Interviewer: The target is the dehydratase medium subunit from Bacillota: MNNKPSINIYYSNLIKDHSLYTQLLWGIEEEGLPYQCVSKELNNALELAYAAAESSRLSVGIGIDSTGDIILHYQKLDKDKPLFKINIDEGYANLRKLGANSARLIKGIPFKSFEENIEFQEYMKEEKFKVLHDVKNKNTKKENIDLKKIVTAVIEKLYGEGV

The starting nanobody, numbered sequentially like the target, is: QVQLVESGGGLVQAGGSLRLSCAASGRTFSTYKMGWFRQAPGKERDIVAAINSRLGLIYYADSVKGRFTISRDNAKNTVYLQMNSLKPEDTAVYYCNAEAPRGGYYESIQSWGQGTQVTVSS

The two are predicted to dock like this:
């Protein structure tokens, strides 16, 4: 087992075209952190991401399944509540940003914002408005909520849980 | 809100074929990851197949690989499941699922159809 500090990327062995994910790696490289990619027989992005984070000396894991779901996880978070989830279909810019954000989590600096899906954002506005308790969580607040959640996770990494 | 309506279920003899359809309405279908799940009586709902939105990346459960084919027609806002060489163990209610991306958020919004019964007799 390679023992050096790295961001660990666990990916499903069902993935045939690895070149689709090159932008993820470039996102990590541009932020200057080491990474390792490991093929696994599991095809569940969440389980892969959490296992990758647990095995990482940097506590940061990325999981990729055969449908192109990609999850960024951190060891100190609840297993079922990762930091980020995207699909490769959202575009290579979001893939590169996810890679960069895995490194930025370690560096304790602000995350890059993902590109919005305007059609999905309009859907989300309607659903949140119907619930009404989320009126304050409009799309601009959605980005702010993401940032607060991310900052909370970074603070937990820097100071440990429950400081 | 995405509404999903399954059709094409029914009774078929072992070795037969069925084609399920799932029509989506009210939202842009082309951005959703679509899937088929099934639930037999007393069992948990299990994934059967999934297809992502733009690249068409596909997953099949091992129990159906080589017998079932998922496809999508974005112009008709429809996803299909072609089921060949059906076995009695394929008997279940089949559900269509749509999962929308959330701009990086880990929570997903999933929509489910009402389900369509498939019964495979010996």
């Amino acid at each position: 087992m390679n023992n050096k500090p790295s961001i660990n990327i666990y990916y499903s062995n069902l993935i045939k075209d690895h070149s689709l994910y090159t932008q993820l790696l470039w996102g990590i490289e541009e932020e200057g952190l080491p990474y390792q990619c490991v093929s696994k027989e599991l095809n569940n992005a969440l389980e892969l991401a959490y296992a990758a984070a647990e095995s990482s000396r940097l506590s940061v894991g990325i999981g990729i399944d055969s449908t192109g779901d990609i999850i960024l996880h951190y060891q100190k978070l609840d297993k079922d509540k990762p930091l980020f989830k995207i699909n490769i279909d959202e575009g290579y810019a979001n893939l590169r940003k996810l890679g960069a954000n895995s490194a930025r989590l370690i560096k304790g600096i602000p995350f890059k914002s993902f590109e919005e899906n305007i059609e999905f954002q309009e859907y989300m506005k309607e659903e949140k408005f119907k619930v009404l308790h989320d009126v304050k969580n409009k799309n601009t607040k959605k980005e702010n909520i993401d940032l607060k959640k991310i900052v909370t996770a970074v603070i937990e990494k820097l100071y440990g849980e429950g400081v | 809100q995405v509404q999903l309506v399954e059709s094409g279920g029914g009774l078929v003899q072992a070795g037969g074929s069925l084609r399920l359809s799932c029509a989506a309405s009210g939202r842009t279908f082309s951005t959703y990851k679509m899937g088929w799940f099934r639930q037999a009586p007393g069992k948990e709902r299990d994934i059967v197949a999934a297809i992502n939105s733009r690249l068409g990346l596909i997953y099949y459960a091992d129990s159906v690989k080589g017998r079932f084919t998922i496809s999508r027609d974005n112009a008709k806002n429809t996803v299909y499941l072609q089921m060949n060489s059906l076995k009695p163990e394929d008997t279940a209610v089949y559900y269509c699922n749509a999962e929308a991306p959330r701009g990086g958020y880990y929570e997903s919004i999933q929509s489910w159809g009402q389900g369509t019964q498939v019964t495979v007799s010996s």

Designer: Every structure and binding outcome here is computed rather than measured.

Interviewer: The first round is R54Y. The binder's R54, in CDR2, rests against target D89 and hydrogen-bonds to it through both backbone and side chain. Improvement or regression?

Designer: A predicted regression. Tyrosine keeps the packing and backbone bond, but the side-chain bond to D89's backbone disappears, which probably explains the loss.

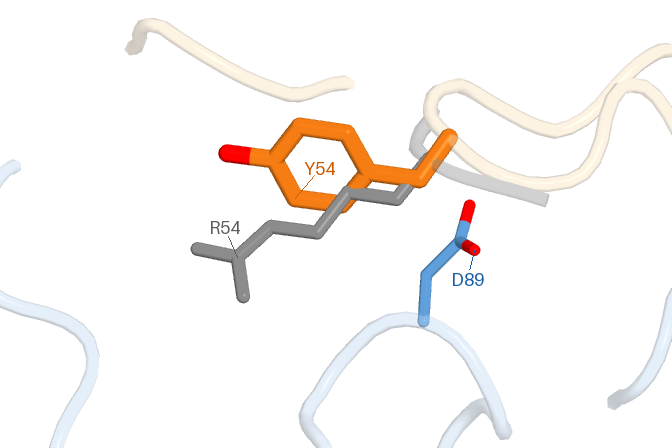
R54Y beside target D89, with the old side chain gray, the new one orange and target residues blue. Here and below, any dashes link polar atoms that lie close in one sampled model; the text follows the consensus of the predictions, so the two can differ.

Interviewer: Next, R54G comes with G103S, in CDR3, where glycine grazes target F114. Is this a poorer binder than the start?

Designer: Yes, poorer in the prediction, with no reliable placement on the target. Losing arginine may hurt again, but the two effects can't be separated.

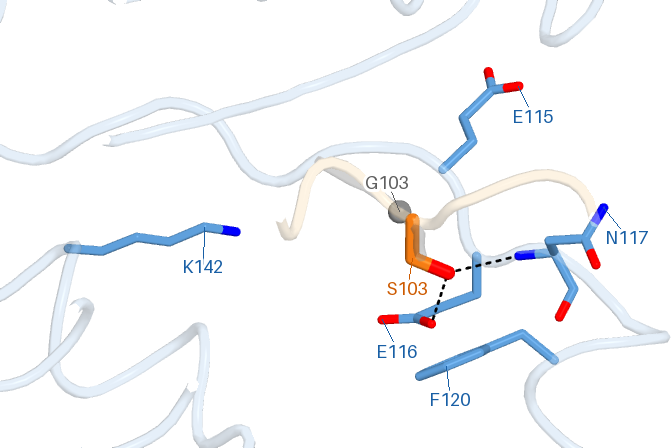
G103S with target E115, E116, N117, F120 and K142.

Interviewer: I58T replaces a CDR2 isoleucine that only brushes target S66. Keep, cut or indifferent?

Designer: Keep; predicted binding improves, making this the best design so far. T58's backbone hydrogen-bonds to target S66, so the smaller side chain may help the main chain settle.

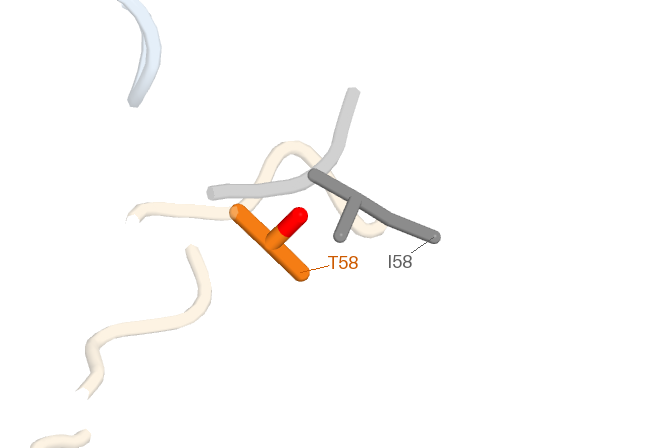
I58T, with no target residue near enough to draw.

Interviewer: Now N52M with E99D. In CDR2, N52 hydrogen-bonds to target T67, N87 and D89. In CDR3, E99 forms a salt bridge with target K85, near the like-charged D69. Improvement or regression?

Designer: A large predicted regression. Methionine touches T67 and D89 without those bonds, and the shorter aspartate loses K85 while staying near D69. Binder T58's bond also goes. Either substitution could be responsible.

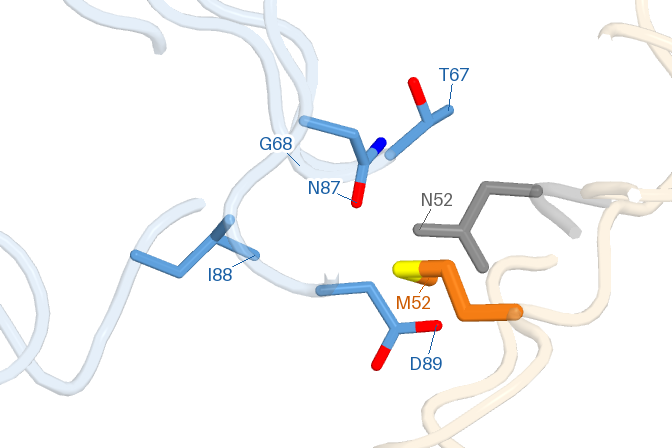
N52M with target T67, N87 and D89.

Interviewer: L57I changes a CDR2 leucine lying against target L20 and T67. Is it a poorer binder than the best design so far?

Designer: Yes, it is predicted to be far poorer. No dependable pose emerges, so contacts can't explain it.

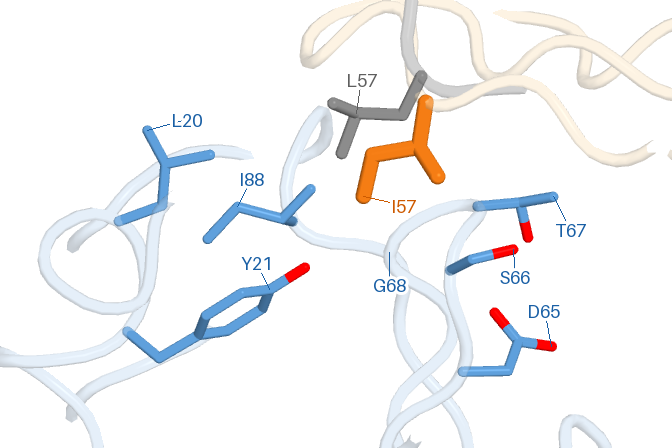
L57I laid onto the earlier design's pose, near target L20, T67 and I88.

Interviewer: Give me a call on Y106F, in CDR3, where tyrosine sits against target I71, P82 and K85.

Designer: Indifferent; modelled binding is flat, so tyrosine stays. Phenylalanine keeps those contacts, suggesting the hydroxyl is dispensable, though binder N52 loses its bond to target N87.

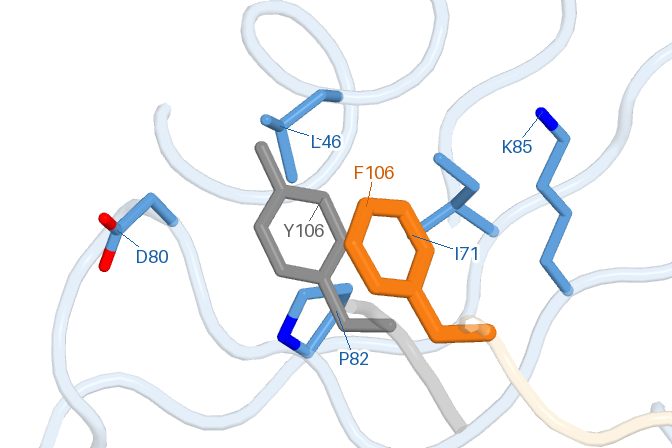
Y106F with target I71, P82 and K85.

Interviewer: G104N replaces a CDR3 glycine whose backbone hydrogen-bonds to that of target K85. Improvement or regression?

Designer: A computed regression. Asparagine keeps that bond and reaches target F84 and L158. Binder N52's bond to N87 goes, but that also happens harmlessly with Y106F, so the cause is unclear.

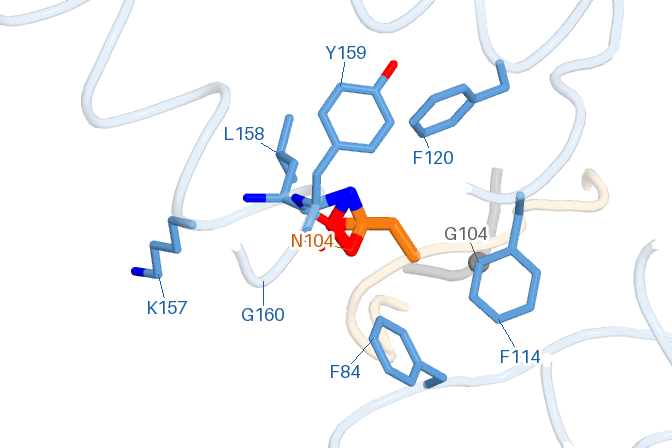
G104N, with the old binder laid onto the new pose, near target F84, F114 and L158.

Interviewer: Its neighbour Y105 hardly meets target K85. Does Y105W make a poorer binder?

Designer: No, an equivalent one in the prediction, and it isn't carried forward. Tryptophan leans on target F84, apparently to little benefit.

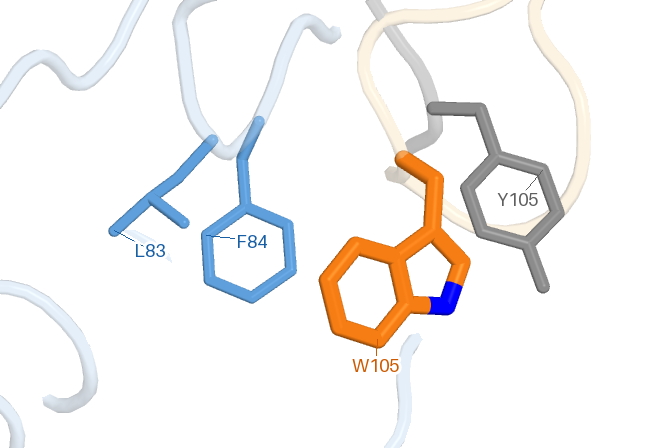
Y105W with target L83 and F84.

Interviewer: K33Y changes a CDR1 lysine that touches and hydrogen-bonds to target T67 and forms a salt bridge with D69. Keep, cut or indifferent?

Designer: Cut; predicted binding worsens sharply. The variant finds no convincing pose, plausibly because a bulky, neutral ring can't replace lysine's charged tip.

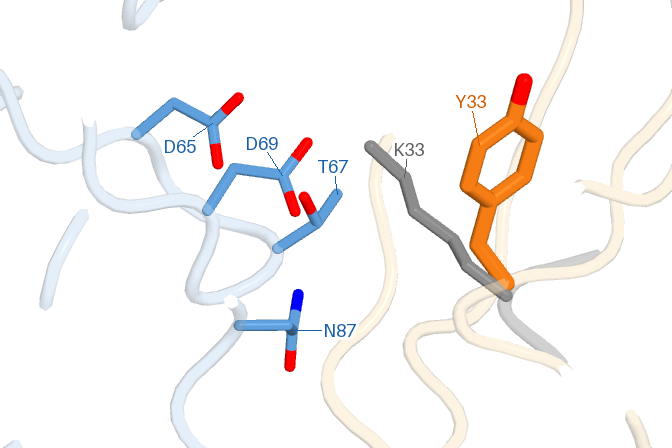
K33Y laid onto the earlier design's pose, near target D65, T67, D69 and N87.

Interviewer: S53K replaces a CDR2 serine that bonds to target D89 through both backbone and hydroxyl. Improvement or regression?

Designer: A predicted improvement, so it joins I58T. Only the backbone bond remains, but the binder shifts: its F29 meets target E119, F120 and Y123, while its L55 leaves target L20. The new packing may help, as may a positive charge near acidic residues.

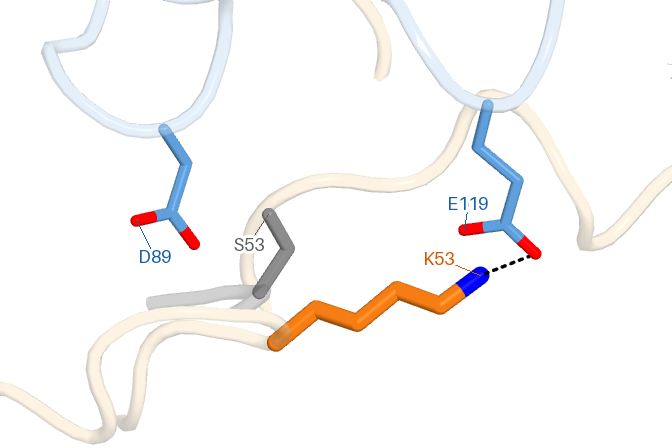
S53K with target D89 and E119.

Interviewer: This round tries K33L, where lysine still holds target T67 and D69. A poorer binder?

Designer: Yes, it is expected to be much poorer. Leucine only skims T67, with no hydrogen bond or salt bridge, and binder F29 and L57 lose packing. Together with K33Y, this suggests the position needs lysine's polar interactions.

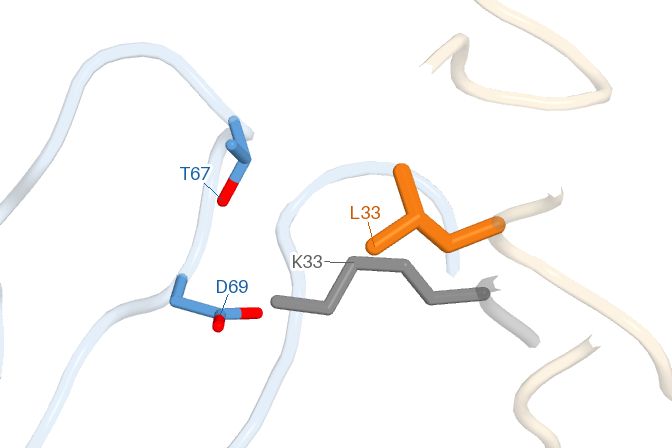
K33L with target T67 and D69.

Interviewer: L57I returns on the design carrying K53, where leucine rests on target T67. Your call?

Designer: Cut; modelled binding worsens. Isoleucine gives up T67 for glancing contacts with target L20, S66 and I88, and binder T58 loses its bond to S66. Branching closer to the backbone probably fits poorly in both rounds.

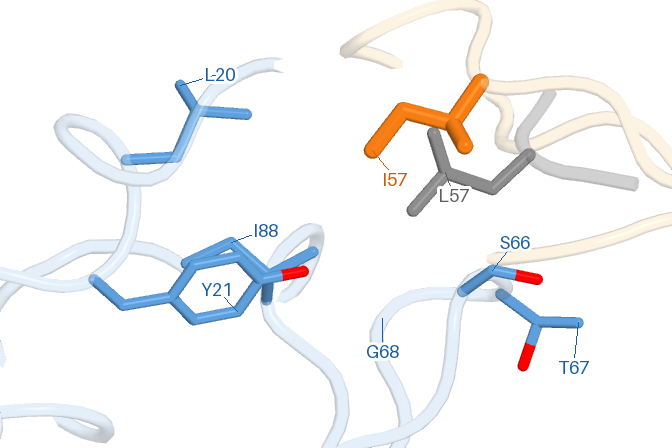
L57I with target L20, S66, T67 and I88.

Interviewer: G104A revisits the glycine paired with target K85's backbone. Improvement or regression?

Designer: Neither; it is predicted to perform on par, so glycine stays. Alanine preserves the bond and touches target F84 and F114. A methyl group seems easier to accommodate than asparagine's side chain.

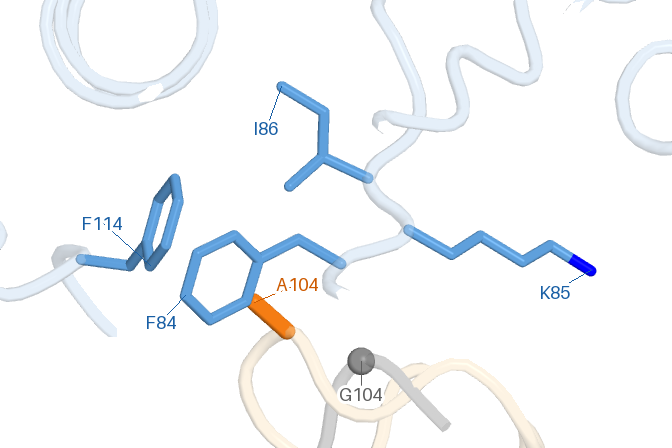
G104A with target F84, K85, I86 and F114.

Interviewer: In CDR3, I109 lies against target F120 and Y123 in the starting design but now has no stable contact. Is I109A a poorer binder?

Designer: Yes, poorer by prediction. Alanine has no stable contact either, so the interface doesn't explain it. Isoleucine might support the loop's shape.

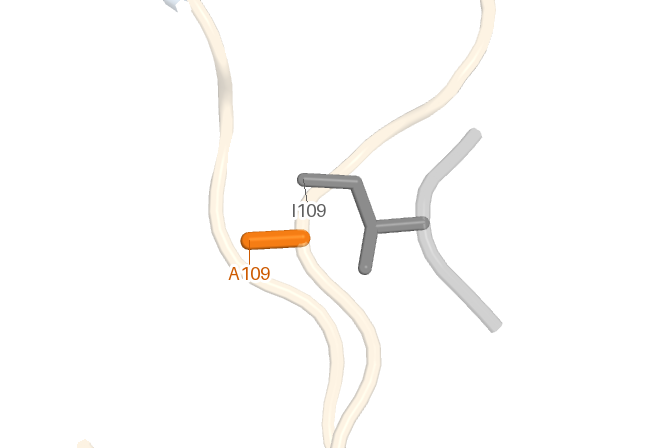
I109A, with no target residue near enough to draw.

Interviewer: L55P changes a CDR2 leucine that nestles against target I88 and D89, its backbone bonding to D89. Keep, cut or indifferent?

Designer: Cut; computed binding falls steeply. Proline makes no lasting contact, and the pose shifts. Binder R54 gains a salt bridge with D89, while binder F29 and S30 lose packing. Proline lacks a backbone NH to donate and may also distort the loop.

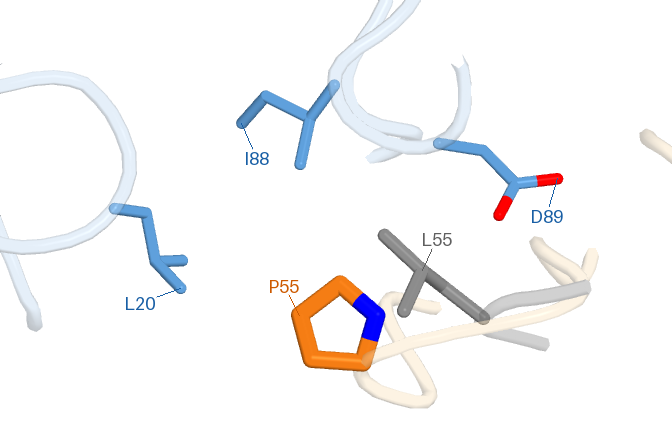
L55P with target L20, I88 and D89.

Interviewer: Now F29I with T58Q. F29, in CDR1, contacts target E119, F120 and Y123, and T58's backbone bonds to target S66. Improvement or regression?

Designer: A large predicted regression. With no trustworthy pose and two simultaneous substitutions, neither can be singled out.

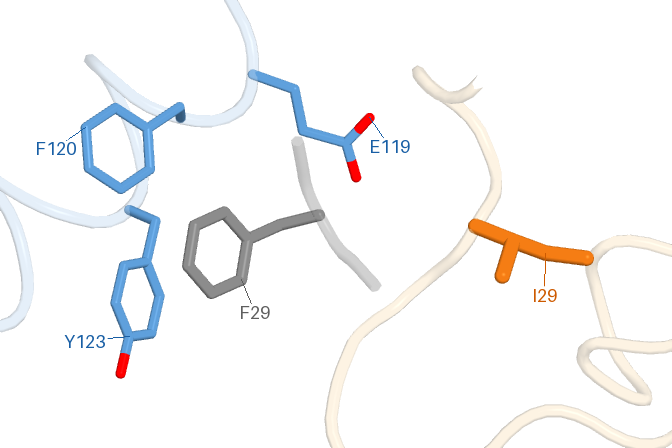
F29I laid onto the earlier design's pose, near target E119, F120 and Y123.

Interviewer: F29S removes that same ring, together with Y59R, in CDR2, where tyrosine touches target N43. A poorer binder?

Designer: No, a better one in the prediction, and both are kept. The pose shifts, and S29 only brushes target E119. R59 still touches N43, bonds to its backbone and forms a salt bridge with target D65. Those polar contacts are a plausible reason, but neither substitution is tested alone.

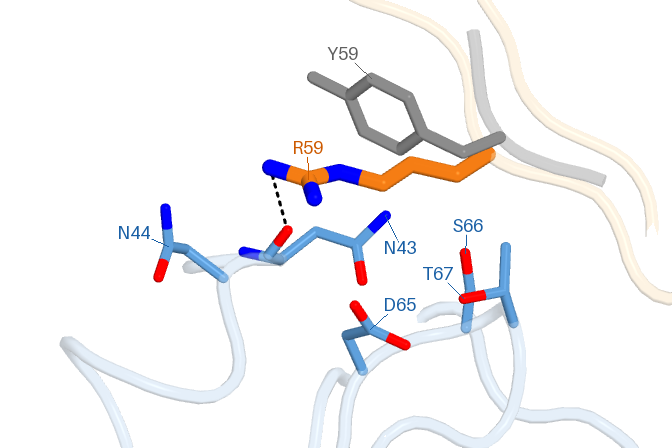
Y59R with target N43, N44, D65, S66 and T67.

Interviewer: Take N52Y with E99W. N52 still bonds to target T67, N87 and D89, and E99 pairs with target K85 near D69. Your call?

Designer: Cut; predicted binding is far worse, and no credible pose appears. Large rings may crowd these polar sites, though their separate effects are unknown.

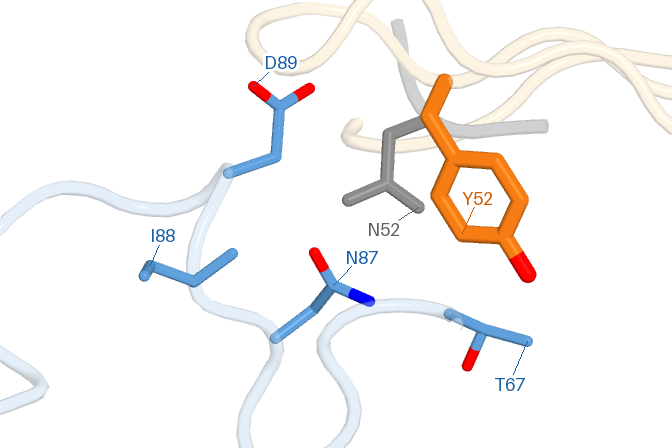
N52Y with target T67, N87, I88 and D89.

Interviewer: Which design is best overall?

Designer: The one carrying F29S, S53K, I58T and Y59R. It has a confidently modelled interface and is predicted to bind far better than the start: QVQLVESGGGLVQAGGSLRLSCAASGRTSSTYKMGWFRQAPGKERDIVAAINKRLGLTRYADSVKGRFTISRDNAKNTVYLQMNSLKPEDTAVYYCNAEAPRGGYYESIQSWGQGTQVTVSS

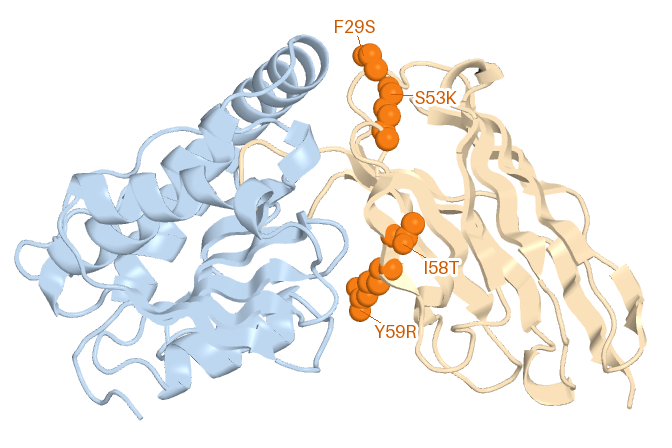
The final complex, target pale blue and binder pale orange, with side chains that differ from the start as orange spheres.

Interviewer: What does this target want from a binder?

Designer: The predictions favor a CDR2 that hydrogen-bonds closely to the target. The binder's N52 links target T67, N87 and D89, the backbones of binder residues 53 to 55 converge on D89, and T58's backbone holds target S66. Leucines suit positions 55 and 57, against target I88 and T67.

They also favor positive side chains along this acidic surface: binder K33 for target D69, K53 and R54 near D89, and probably R59 for D65, though that is seen only alongside S29. In CDR3, E99 pairs with target K85, glycine or alanine suits 104, and either tyrosine or phenylalanine at 106 covers target P82.

The predictions argue against tyrosine or leucine at 33, tyrosine at 54, proline at 55, isoleucine at 57, asparagine at 104, alanine at 109, and replacing N52 and E99 together. Extra packing against target F84 brings no predicted gain.